# Fitting a minibinder to a TY-Chap domain

A methionine lies in the middle of this site, on a target helix that also presents leucine and isoleucine between charged side chains. The target is a TY-Chap central domain-containing protein from Bacteroidales, and the binder is a 66-residue miniprotein. Every complex here is a computer model, and every binding outcome is a prediction drawn from those models.

Target: MTRHEMVVSVLQSLGFKPQIDDEGDIFIRYQMKTFYVMGSSSDDEDYLVVVFPQMYEVNEGEETKVLAVCNKITREIKLAKVYIDQTLKNVSAGCEFYYNGEESLKTCLDKAIEILGMVRLTFIKTMRSFD

Starting binder: SLEARFEAFLASYTPEDLAFEVAGPPDLPEAEDNAAEFEGMSDEERRQFFFDVFLDFEKYERDYIR

Structure prediction before any mutation:
């Protein structure tokens, strides 16, 4: 079983309906959100990133506040990386991990998706705390 | 109480904030369909939807704040 096939199988066992995009990346639709499971090349050892892309659009003039909030959440929420992406216009969030076997993968994916499903609400709440 | 915390949760967000939770990113093709499904709900069904989100959010905070 390839790493790709194992990820699809594990996501199905968690109750998701994984699909594969044109670039070969696995994604799921959950709680009205799209999450990507990105395994980089096949030569990476058992390492994956789950990404919630473009969860917030950065408006002109809020860049410093947004970075402070990204930094705070990354420090305070287990596993979560919250960041402005390379376009400099959007905030994304990611959970990345090494795993060892299918059971470890299932636990890591389940927790990553739970965190990423809720982290936007933390982001908005934290942004409001600086008002 | 549980109800007081739910009301505080709702008060923490604007309608625009919550629209994202209902419809997803506005530039995705499914956003209109998701919004229409939500608009077809009764007020009680919408409130139940956000109560379930609130319960999930409290669990997430308990489990994942360092």
């Amino acid at each position: 079983m390839t790493r790709h096939e194992m990820v699809v199988s594990v996501l199905q066992s968690l109750g998701f309906k994984p699909q594969i995009d044109d670039e070969g990346d696995i994604f799921i639709r959950y709680q009205m959100k799209t999450f990507y499971v990105m395994g980089s090349s096949s030569d990476d050892e058992d390492y994956l990133v789950v990404v919630f892309p473009q969860m917030y659009e950065v408006n002109e003039g809020e860049e410093t506040k947004v970075l402070a909030v990204c930094n705070k959440i990354t420090r305070e929420i287990k596993l979560a990386k919250v960041y402005i992406d390379q376009t400099l216009k959007n905030v994304s969030a990611g959970c990345e991990f090494y795993y060892n076997g299918e059971e470890s993968l299932k636990t890591c994916l389940d927790k990553a998706i739970e965190i990423l499903g809720m982290v936007r609400l933390t982001f908005i709440k934290t942004m409001r705390s600086f008002d | 109480s549980l109800e007081a915390r739910f009301e505080a949760f709702l008060a923490s967000y604007t309608p625009e904030d919550l629209a994202f939770e209902v419809a997803g990113p506005p530039d995705l093709p499914e956003a209109e369909d998701n919004a229409a499904e939500f608009e077809g709900m009764s007020d009680e069904e919408r409130r139940q939807f956000f109560f379930d989100v609130f319960l999930d959010f409290e669990k997430y905070e308990r489990d994942y704040i360092r």

That methionine is target Met118, initially covered by binder Asp56, Phe57 and Tyr60. Each mutant carries one or more swaps in the binder and is compared with the template, the best design so far.

## The rim of the site

Following glutamate 21 to aspartate, leucine 28 to isoleucine and lysine 59 to histidine, the complex is predicted to be about equally stable. The shorter Asp21 gives up salt bridges to target Lys33 and Arg120, and His59 holds target Glu114 by a hydrogen bond instead of a salt bridge. New packing, including Ile28 against target Thr34, may compensate. The template stays.

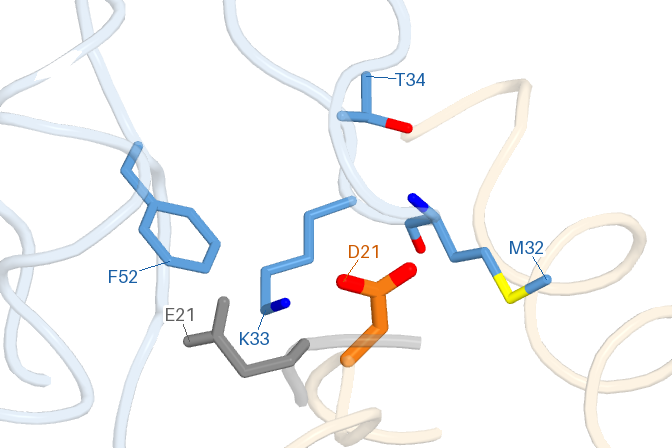
Glutamate 21 to aspartate near target Met32, Lys33, Thr34 and Phe52, with the old binder overlaid on the new pose; old side chains are gray, new ones orange and target residues blue. Only one of the repeated predictions is pictured each time, with dashes for its possible hydrogen bonds; the text counts only contacts that most of the models share.

Serine 12 to asparagine is expected to leave the binder about as potent as the template. Serine only grazes target Arg128. Asparagine gains a hydrogen bond to it involving the backbone, apparently worth little, and is not kept.

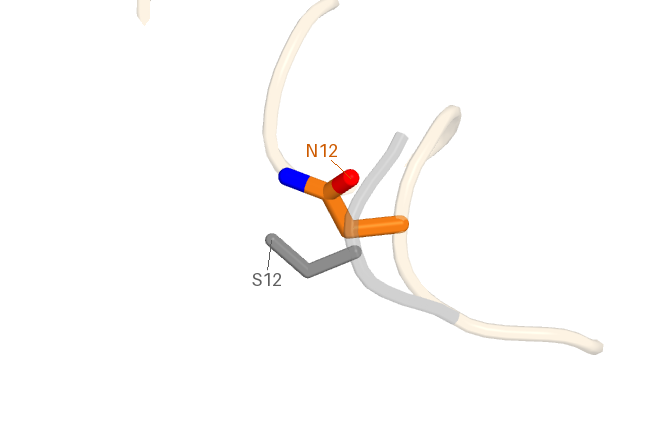
Serine 12 to asparagine, with no target residue near enough to draw.

With aspartate 27 to proline, glutamate 30 to proline and isoleucine 65 to arginine, predicted affinity falls far below the template's. No reliable pose emerges, so new contacts cannot be read. Glu30 had paired with target Arg29, and proline could also disturb its helix, but no single swap can be blamed.

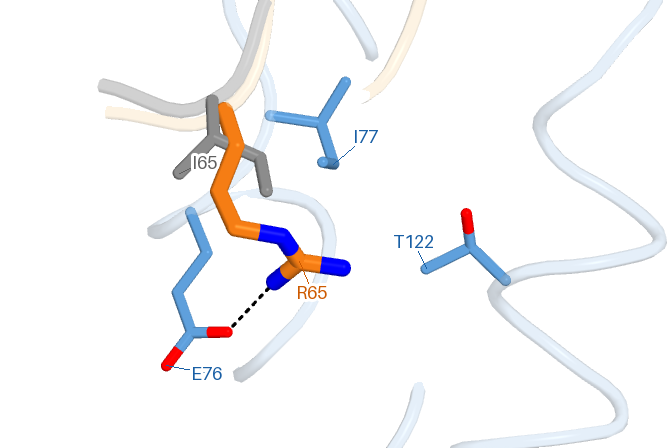
Isoleucine 65 to arginine, with target Glu76, Ile77 and Thr122.

Modelled binding after serine 12 to valine, tyrosine 13 to phenylalanine and leucine 28 to isoleucine is on par with the template's. Phe13 loses the hydrogen bond to the backbone of target Leu121 but still rests against Leu121 and Ile124, and adds Lys125. The ring seems to matter more than the hydroxyl. Val12 gains a backbone hydrogen bond with target Arg128, and Ile28 contributes little.

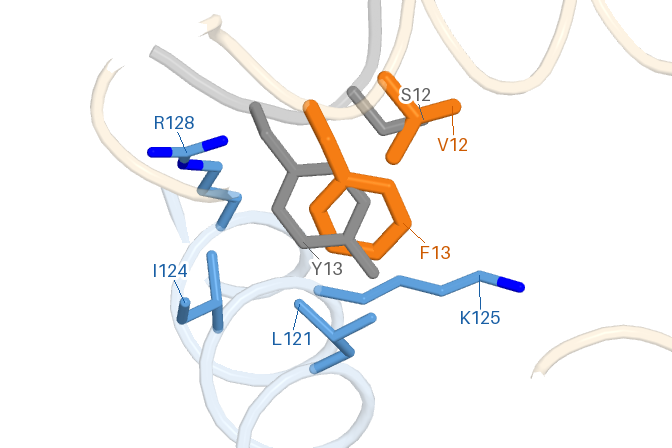
Tyrosine 13 to phenylalanine and serine 12 to valine, with target Leu121, Ile124, Lys125 and Arg128.

The mutant with aspartate 27 to serine and alanine 31 to serine is predicted to perform better, and becomes the template. The contacts do not explain this: Asp27 only brushed target Gln54, and neither serine touches the target consistently in this model.

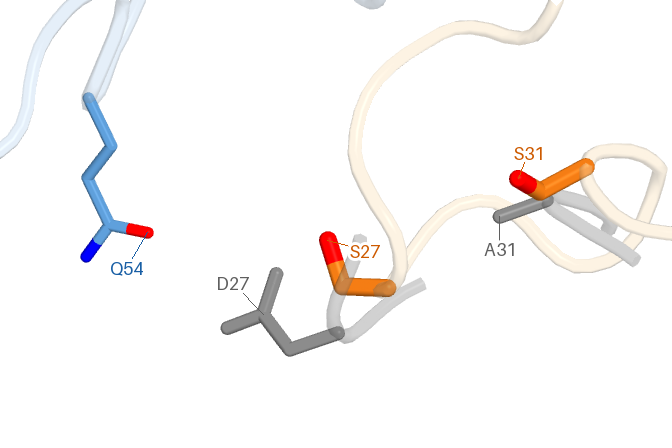
Aspartate 27 to serine and alanine 31 to serine, with target Gln54.

## The helical face around target Met118

After phenylalanine 57 to isoleucine, the modelled complex is about as stable as before. The ring spanned target Met118, Leu121 and Thr122, whereas isoleucine reaches only Met118. The pose shifts and binder Phe20 picks up target Tyr56 and Ile124, perhaps offsetting the loss. The template is unchanged.

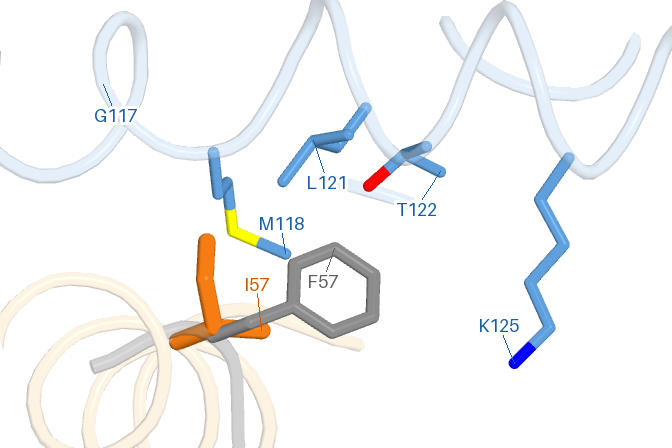
Phenylalanine 57 to isoleucine, with target Gly117, Met118, Leu121, Thr122 and Lys125.

Tyrosine 60 to phenylalanine is predicted to make the binder far less potent. The ring still lies against target Ile77, Ile115 and Met118, but the hydrogen bond to Thr122 is gone. The pose moves, and binder Glu21 loses its salt bridges. Since only a hydroxyl was removed, I infer that its bond helps set the helix in register on this greasy surface.

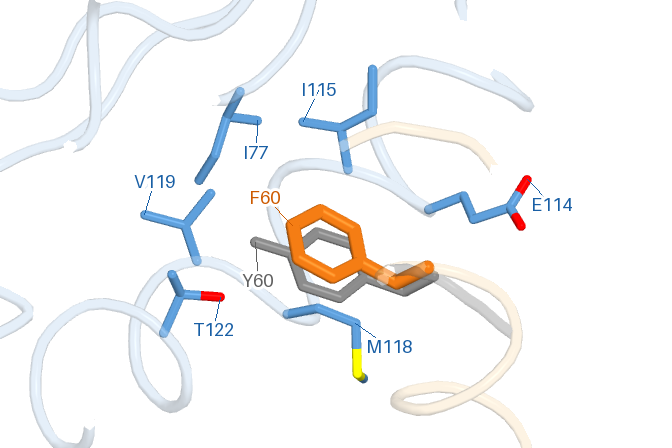
Tyrosine 60 to phenylalanine, with target Ile77, Glu114, Ile115, Met118, Val119 and Thr122.

Combining phenylalanine 20 to asparagine, glutamate 21 to threonine and phenylalanine 57 to aspartate diminishes computed affinity. Asn20 loses the ring's packing against target Lys33, Phe52 and Arg120, Thr21 cannot form salt bridges, and Asp57 puts a charge against target Met118. The pose shifts. Trading hydrophobic cover for short polar groups plausibly costs, though the swaps cannot be separated.

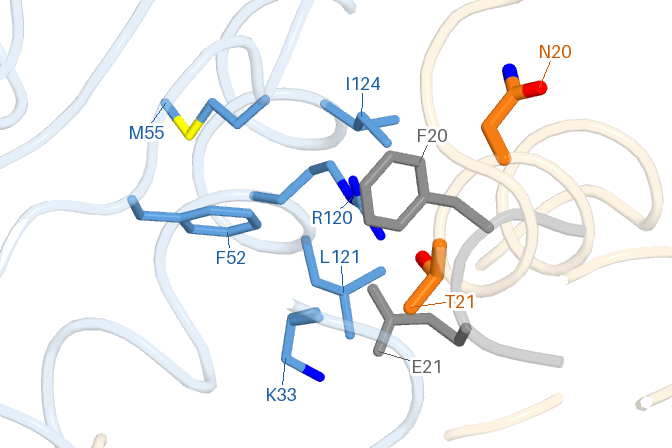
Glutamate 21 to threonine and phenylalanine 20 to asparagine, with target Lys33, Phe52, Met55, Arg120, Leu121 and Ile124.

Binding after aspartate 56 to tryptophan and arginine 66 to isoleucine is predicted to be worse than the template's. Trp56 spreads from target Met118 onto Tyr30, Gln31, Ile113, Glu114 and Gly117. Ile66 keeps the backbone pairing with target Glu76 but loses the hydrogen bond to the Arg75 backbone. Crowding or that lost bond could be responsible; either way, broader contact brings no net benefit.

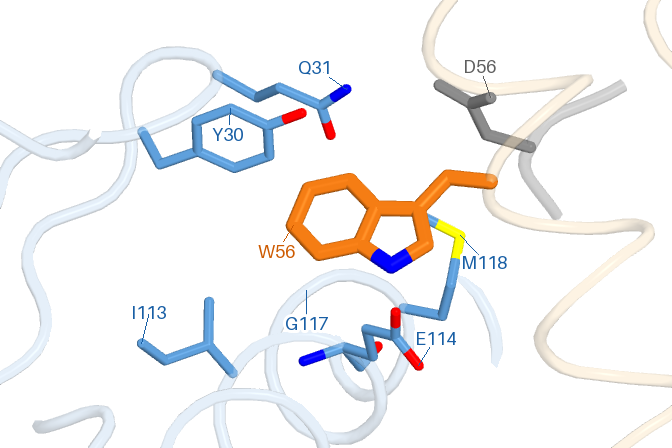
Aspartate 56 to tryptophan, with target Tyr30, Gln31, Ile113, Glu114, Gly117 and Met118.

The glutamate 61 to proline mutant performs on par with the template in the prediction. The salt bridge to target Lys125 disappears, the pose shifts, and binder Ser12 hydrogen-bonds to that lysine instead. The bridge looks dispensable, but the swap is not adopted.

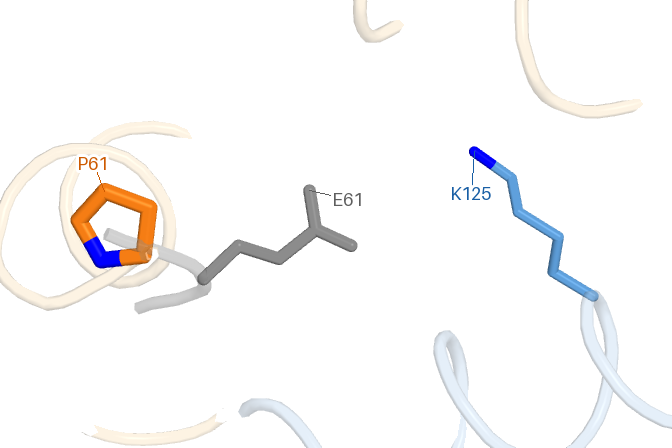
Glutamate 61 to proline, with target Lys125.

## The glycine loop and flanking charges

Following glycine 24 to arginine, the complex is predicted to be far less stable. Glycine skimmed target Met32, and arginine finds no lasting partner. The pose shifts, but with contact changes much like those of the previous mutant, so they do not explain the drop. A long, positive side chain may simply suit this loop poorly.

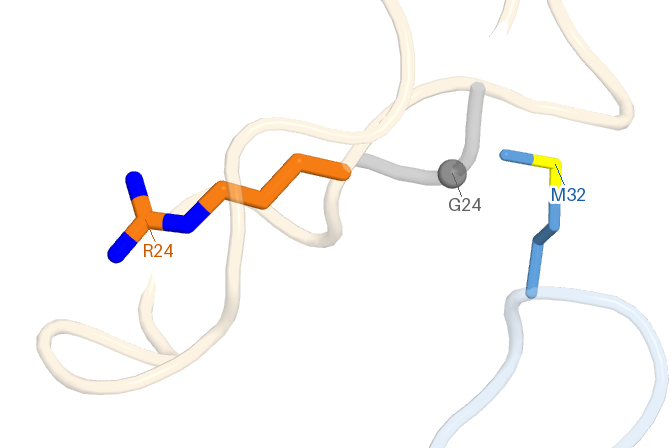
Glycine 24 to arginine, with target Met32.

Lysine 59 to tyrosine should, by the model, leave potency about equal. The salt bridge to target Glu114 gives way to a glancing contact, and the pose shifts. As with histidine earlier, this charge pair appears optional. The template stands.

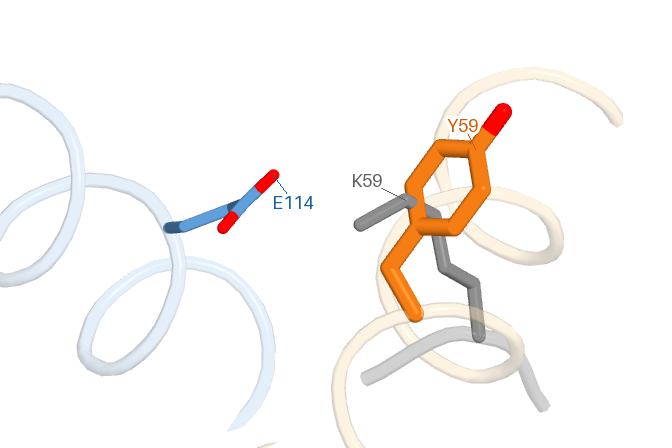
Lysine 59 to tyrosine, with target Glu114.

With phenylalanine 20 to tyrosine, glycine 24 to proline and proline 29 to leucine, predicted affinity is retained. Tyr20 keeps target Arg120, trades Lys33 and Phe52 for Tyr56 and Ile124, and hydrogen-bonds to the backbone of Glu57. Pro24 grazes target Arg120, while Leu29 has no consistent partner. Position 24 therefore need not be glycine, at least in this combination. None of these swaps is kept.

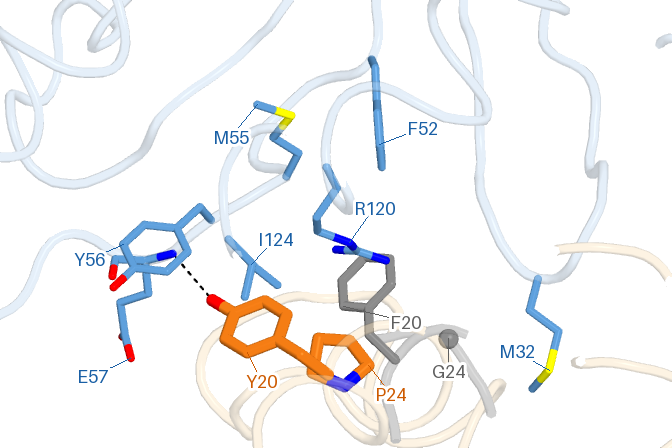
Phenylalanine 20 to tyrosine and glycine 24 to proline, with target Met32, Phe52, Met55, Tyr56, Glu57, Arg120 and Ile124.

Computed binding after aspartate 17 to phenylalanine is better, and this mutant becomes the template. Aspartate touched target Ile124, formed a salt bridge with Arg128 and made a backbone hydrogen bond with Arg120. The ring gives up those polar links and lies against Ile124 and Arg128. A longer side chain may cover this patch better.

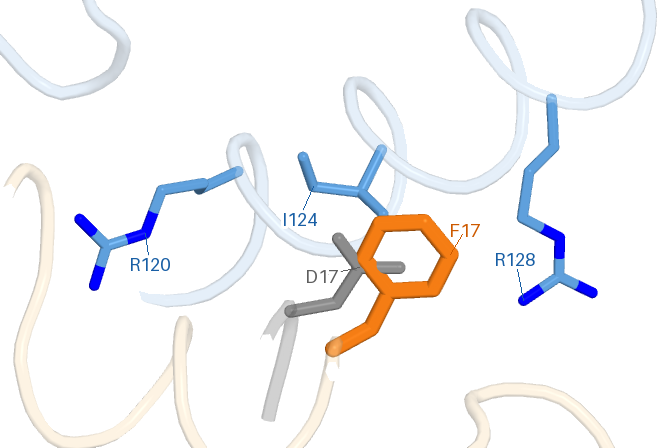
Aspartate 17 to phenylalanine, with target Arg120, Ile124 and Arg128.

## The fourth helix and its neighbours

The phenylalanine 57 to methionine mutant is predicted to perform on par with the new template. Methionine covers target Met118 and Leu121 just as the ring does in this pose. Together with the isoleucine result, this suggests that hydrophobicity is enough here. Phe57 stays.

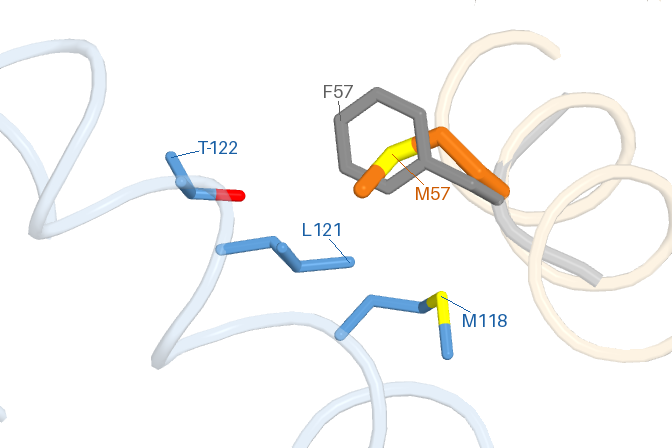
Phenylalanine 57 to methionine, with target Met118, Leu121 and Thr122.

After valine 53 to leucine and tyrosine 64 to isoleucine, the modelled complex is far less stable. Leu53 sits more fully against target Met118 and Leu121. Ile64 keeps only target Ile115, losing tyrosine's packing on Lys78 and Glu114, its hydrogen bond to Glu114 and its backbone pairing with Lys78. That loss is the likelier cause, although neither swap is tested alone.

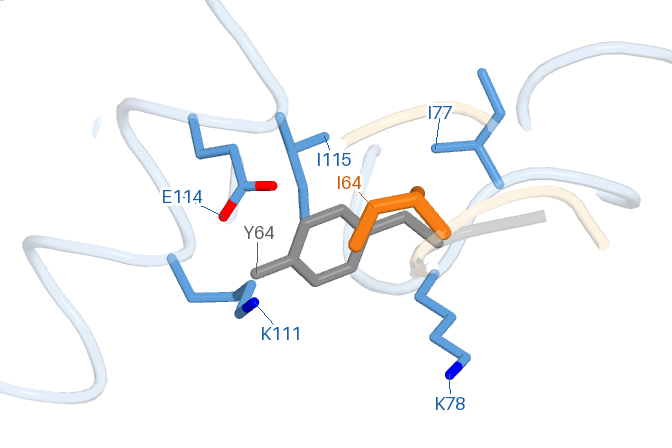
Tyrosine 64 to isoleucine, with target Ile77, Lys78, Lys111, Glu114 and Ile115.

Phenylalanine 17 to glutamate, phenylalanine 50 to tryptophan and aspartate 56 to serine together are predicted to make the binder more potent, and all are kept. Glu17 holds target Ile124 and restores the Arg128 salt bridge, with more reach than the original aspartate. Ser56 preserves hydrogen bonds to target Tyr30 and Gln31 and contact with Met118, while shedding a negative charge. Position 50 has no stable target contact before or after. The gain belongs to the set.

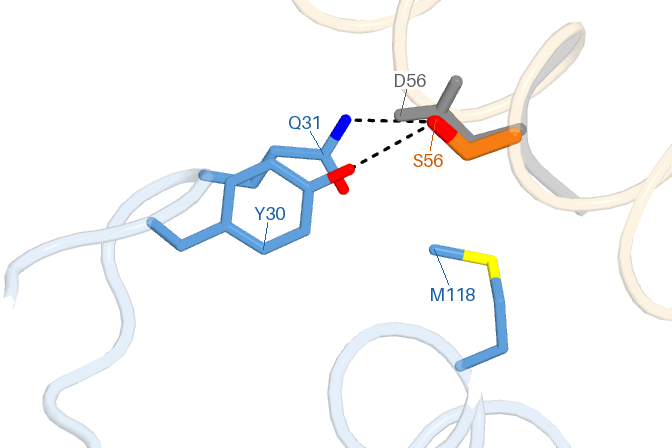
Aspartate 56 to serine, with target Tyr30, Gln31 and Met118.

## What this target wants

That last mutant is the best overall, with a confidently modelled interface and far better predicted binding than the start. It carries Glu17, Ser27, Ser31, Trp50 and Ser56.

Final binder: SLEARFEAFLASYTPEELAFEVAGPPSLPESEDNAAEFEGMSDEERRQFWFDVFLSFEKYERDYIR

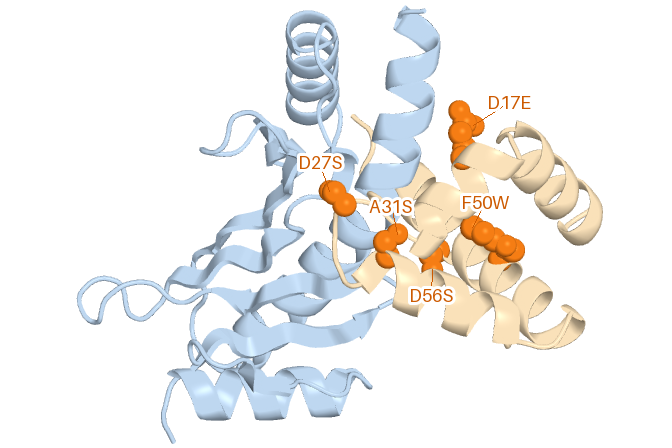
The final complex, target pale blue and binder pale orange, with side chains changed from the start as orange spheres.

The predictions favor a hydrophobic core held in place by well-aimed hydrogen bonds. The clearest requirement is binder Tyr60, with its ring on target Ile77, Ile115 and Met118 and its hydroxyl at Thr122. Binder Tyr64 probably anchors the tail at target Lys78 and Glu114, with Arg66 pairing alongside at Glu76.

Elsewhere on the binder, they favor a hydrophobic residue at 57, aromatics at 13 and 20, and a side chain at 17 long enough to span target Ile124 and Arg128. Small polar residues at 27, 31 and 56 accompany the gains, while the salt bridges from 59 and 61 are expendable.

The things to avoid are removing the Tyr60 hydroxyl and placing arginine at 24. On the weaker evidence of combined swaps, the predictions also argue against isoleucine at 64, short polar residues at 20, 21 and 57, tryptophan at 56 with isoleucine at 66, and prolines at 27 and 30 with arginine at 65.